The target is an ATP-binding protein from Actinomycetes.

Target sequence: MRTLHEAVDRCRTLVVEGPDGIARSGLLAELVRSGFMIRRSRGHLHHVDPTRPYRELLAAPGRLAVDGGIIHELVYGPLRRGHSRVTWIQALDFAESVAERDGALLHLTDSGHRPDSESAEAADAYRRAFRTLAQHVPVVTLDVGGPSPPIRAPSAPDLQLGRCKGQLTVGWKQTA

Starting minibinder sequence: SVISEEAVNEILDLSQEVAEKLNEEDATVLNRVAAYAIDDREMYEEFLAFLREYKDKPAAEIARALRALFDDYERRNS

Every verdict on binding comes from a predicted interface, so structures and outcomes alike are computed, not measured.

Problem: Is the D13E variant worth synthesizing if the goal is tighter predicted binding?

Solution: Probably not; predicted binding looks unchanged. D13, in the binder's helix 1, forms a salt bridge with target R40. The longer glutamate keeps the charge but only grazes R40, and the pose shifts, so this bridge seems dispensable. The starting sequence remains the working design.

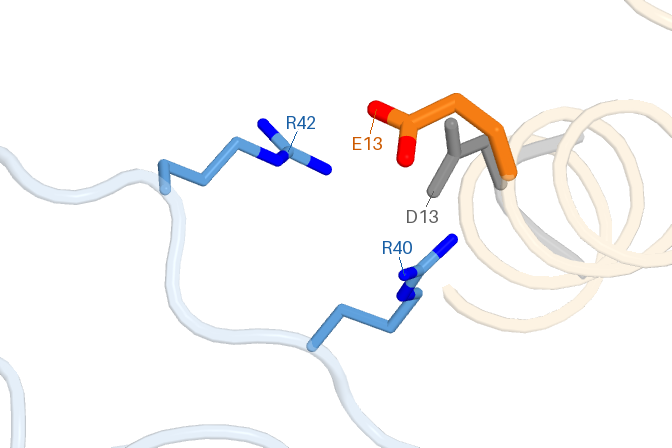
D13E near target R40 and R42, with the old side chain gray, the new one orange and target residues blue. Each close-up shows one of several predicted models, with close polar atoms joined by dashes; the text goes by what most predictions agree on, which may be fewer bonds.

Problem: Could F70H boost predicted binding to the target?

Solution: No, it likely stays level. Neither phenylalanine nor histidine makes lasting target contact from this site in the binder's helix 4, although the pose moves. The working design keeps F70.

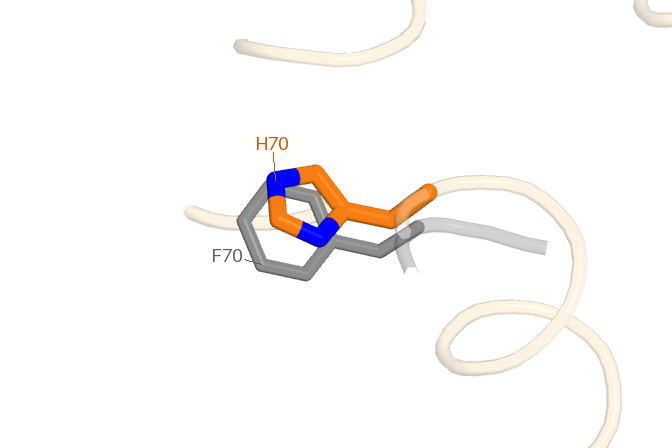
F70H, with no target residue close enough to draw.

Problem: Does the A19S variant gain or lose predicted affinity?

Solution: It gains predicted affinity. A19, in the binder's helix 1, has no steady partner, whereas serine hydrogen-bonds to target R39. Binder A35 also settles against target V32. The added hydroxyl plausibly helps by giving the arginine a polar partner with little extra bulk. A19S joins the working design.

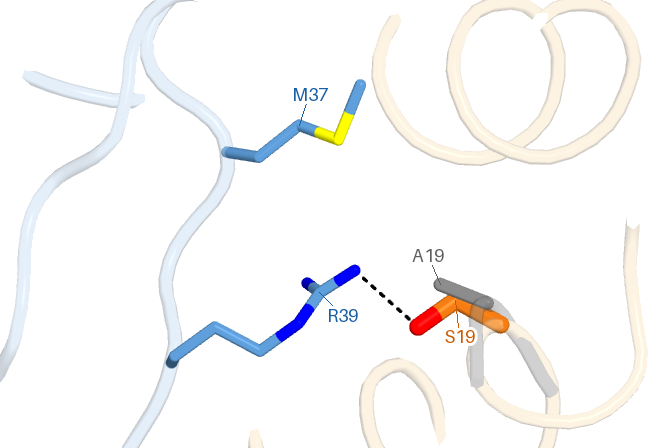
A19S with target M37 and R39.

Problem: Is the N31L variant predicted to bind more strongly or more weakly than the working design?

Solution: More weakly, by prediction. N31, in the binder's helix 2, hydrogen-bonds to the backbone of target F36 and rests against target M37. Leucine touches target V32, G35, F36 and M37, but its side chain cannot make that bond, and binder A35 loses hold of target V32. Broader nonpolar contact apparently fails to replace a well-placed amide. N31 stays.

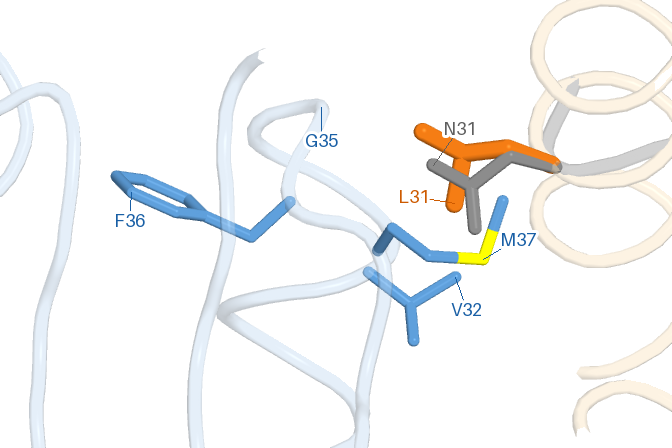
N31L with target V32, G35, F36 and M37, the old binder laid onto the new pose.

Problem: Say we engineer E17D into the binder. Is the prediction a gain, a loss or no real change?

Solution: No real change is predicted. E17, in the binder's helix 1, has no regular contact with the target. In a shifted pose, the shorter aspartate forms a salt bridge with target R42, which binder Q16 now touches too. Such an ion pair may earn little because both partners must give up water. The mutation is set aside.

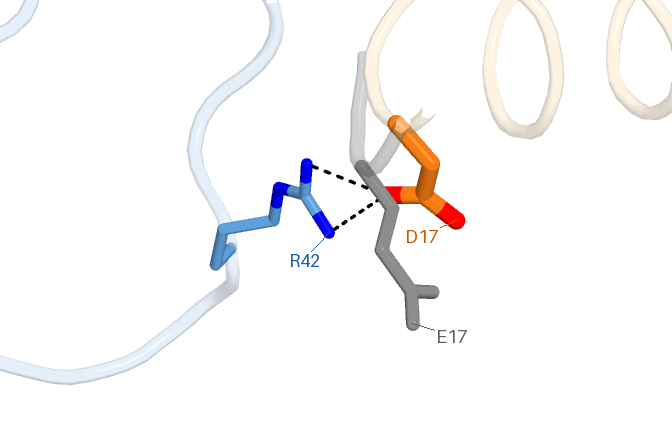
E17D with target R42.

Problem: If we want tighter predicted binding, is L12Y worth making?

Solution: No, it is predicted to bind worse. L12, in the binder's helix 1, nestles against target L28 and I38. Tyrosine keeps these neighbours and reaches target V32, but the binder shifts. Binder E20 gains a salt bridge to target R39, and binder E24 and A27 gain contacts with target G62 and P61, respectively. Meanwhile, binder E5, V8 and S19 let go of target A23, S25 and R39. The ring is probably too bulky to fit without displacing the helix. L12 is retained.

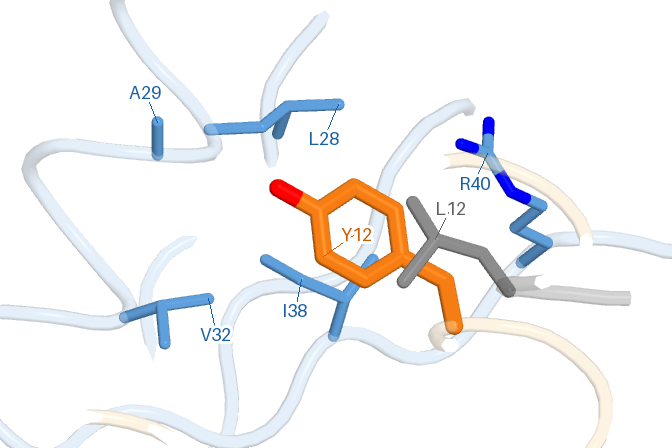
L12Y with target L28, A29, V32, I38 and R40.

Problem: Could V8I improve predicted binding?

Solution: Yes, it is expected to. V8, in the binder's helix 1, lies against target S25. Isoleucine holds that contact and extends to target A29. Its extra carbon probably fills space beside these small residues on the target helix. V8I is carried forward alongside A19S.

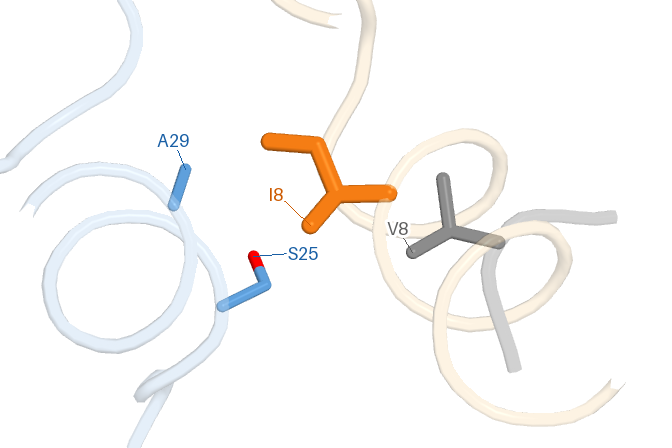
V8I with target S25 and A29.

Problem: Is the I38L variant predicted to gain or lose affinity?

Solution: It is predicted to gain. I38, in the binder's helix 2, touches target A29, V32 and R33, and leucine keeps A29 and V32. The binder's N-terminal loop also engages: its S1 and I3 form backbone hydrogen bonds with the backbones of target W172 and V170, and its V2 leans on target T169. Leucine branches farther from the backbone and may suit this nonpolar patch better, though the contacts do not establish what drives the gain. I38L enters the working design.

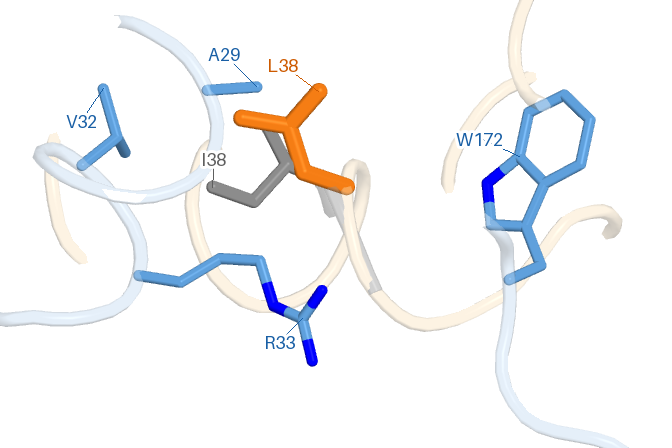
I38L with target A29, V32, R33 and W172.

Problem: Is the E5H variant a stronger or weaker predicted binder than the working design?

Solution: Neither; it is predicted to be about on par. E5, in the binder's helix 1, only skims target A23, S25 and Q167. Histidine hydrogen-bonds to target S25, while binder V2 parts from target T169. These changes may cancel, or both may matter little. E5 stays.

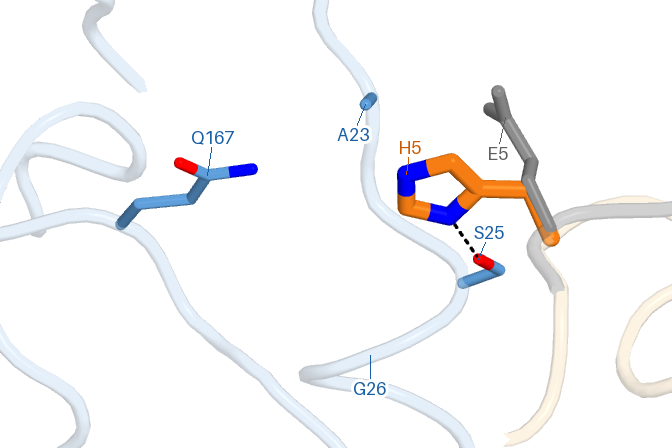
E5H with target A23, S25, G26 and Q167.

Problem: Suppose we put S1H into the binder. Do we expect a gain, a loss or no real change?

Solution: No real change in predicted binding. At the tip of the binder's N-terminal loop, serine and histidine make the same backbone-to-backbone hydrogen bond with target W172. That bond needs no side-chain atoms, which likely explains the tolerance. The working design keeps S1.

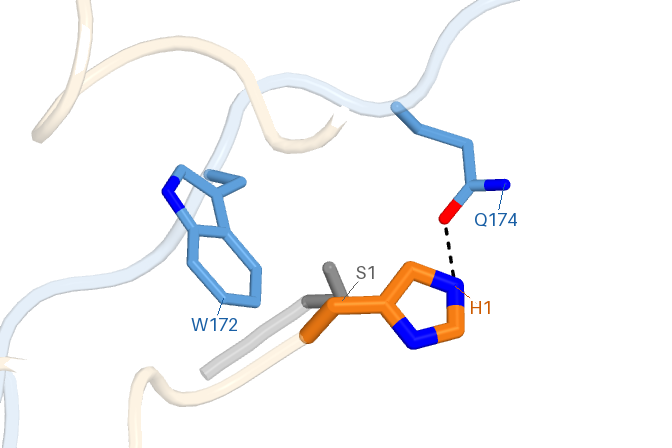
S1H with target W172 and Q174.

Problem: Does I3V merit synthesis as a route to tighter predicted binding?

Solution: Probably not; computed binding is about the same. I3, in the binder's N-terminal loop, lies along target V170, G171 and W172 and bonds to the V170 backbone. The smaller valine merely brushes target T175. Binder S1 and V2 lose their contacts, and binder D39 loses its backbone bond to target K173. The contacts do not explain why these losses cost so little. I3 is kept.

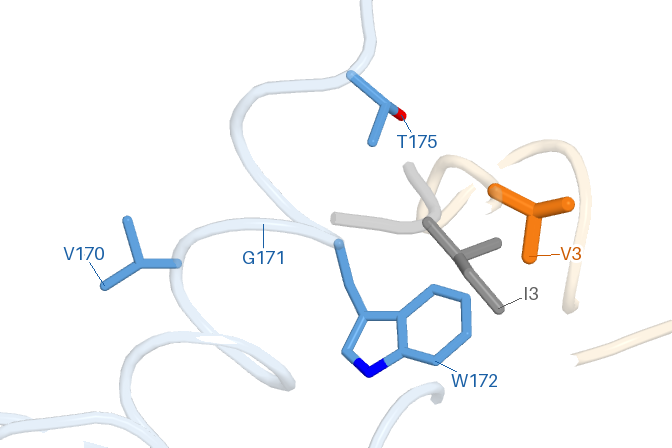
I3V with target V170, G171, W172 and T175.

Problem: Could E20D raise predicted affinity?

Solution: No, it is expected to stay level. E20, in the binder's helix 1, forms a salt bridge with target R42. The shorter aspartate pairs with target R39 instead, and binder Q16 no longer nestles against target R40. Trading one arginine for another seems to be an even exchange. E20 remains.

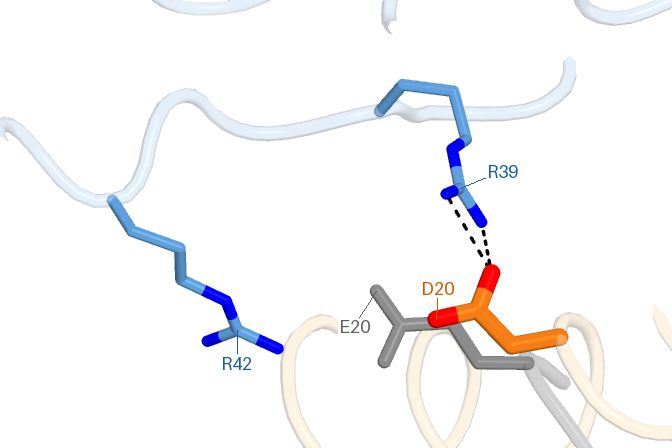
E20D with target R39 and R42.

Problem: Does Y44V gain or lose affinity in the prediction?

Solution: Neither; predicted affinity is essentially unchanged. Y44, in the binder's helix 3, rests on target W172, whereas the smaller valine finds no steady partner. Binder S1, V2 and I3 also lose their hold on target W172, T169 and V170. As with I3V, this suggests that these contacts contribute little. Y44 stays in the working design.

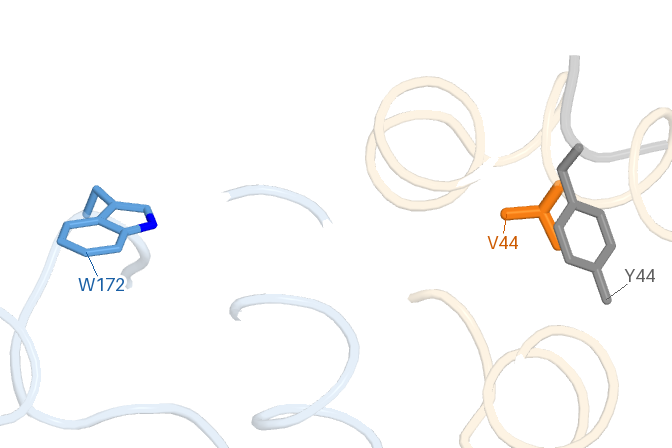
Y44V with target W172.

Problem: Compared with the working design, is the L38Q variant predicted to be a stronger or weaker binder?

Solution: Much weaker, by prediction. In the binder's helix 2, glutamine touches target A29 and V32 just as leucine does, but the pose changes. Binder E5 meets target A23, binder N9 gains a backbone hydrogen bond to target R40, and the binder's N-terminal loop detaches. Because I3V and Y44V shed the same loop contacts at no clear cost, the likelier cause is a polar amide pressed against nonpolar side chains that cannot hydrogen-bond with it. L38 is retained.

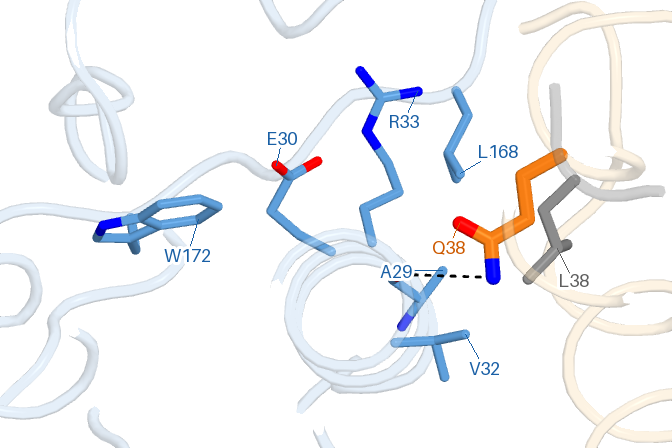
L38Q with target A29, E30, V32, R33, L168 and W172.

Problem: Say we introduce A37W. Is that a predicted gain, a loss or no real change?

Solution: A predicted loss. A37, in the binder's helix 2, makes a backbone hydrogen bond to target W172. With tryptophan there, only a glancing contact with W172 survives, and binder A35 and L38 both come away from target V32. The large ring probably disturbs how the helix sits on the target. A37 stays.

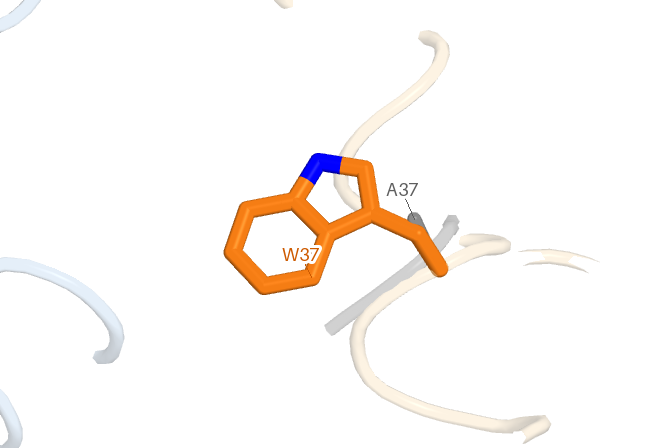
A37W, with no target residue close enough to draw.

The best design overall combines V8I+A19S+I38L. It is predicted to bind far better than the starting sequence, and its interface is modelled with confidence.

Final sequence: SVISEEAINEILDLSQEVSEKLNEEDATVLNRVAAYALDDREMYEEFLAFLREYKDKPAAEIARALRALFDDYERRNS

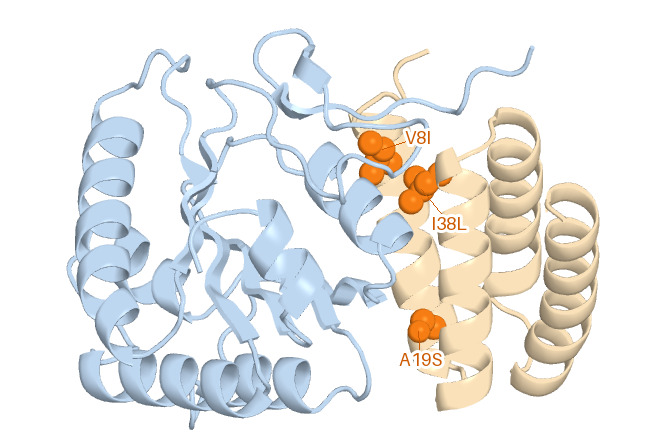
The whole final complex, with the target pale blue, the binder pale orange and the side chains that differ from the start as orange spheres.

The predictions favor a binder whose helices 1 and 2 cover target S25, L28, A29, V32 and I38 with medium-sized aliphatic side chains. On the binder, that means isoleucine at position 8, leucine at 12 and leucine at 38. They also favor asparagine at binder position 31, bonded to the backbone of target F36, and a small residue at binder position 37. Serine is preferred to alanine at binder position 19, although its bond to target R39 is not among the final model's steady contacts.

Around this core, binder N9, D13 and Q16 meet target R40, binder E20 pairs with target R42, and binder D39 pairs with target R33 and K173. Acidic and polar side chains suit this basic surface, but swapping aspartate and glutamate at binder positions 13, 17 or 20 leaves predicted binding level. The binder's contacts with target T169 through W172, made from its N-terminal loop and Y44, look similarly forgiving.

The predictions argue against bulky aromatics at binder positions 12 and 37, against replacing the amide at 31 with a nonpolar side chain and, most strongly, against a polar side chain such as glutamine at 38.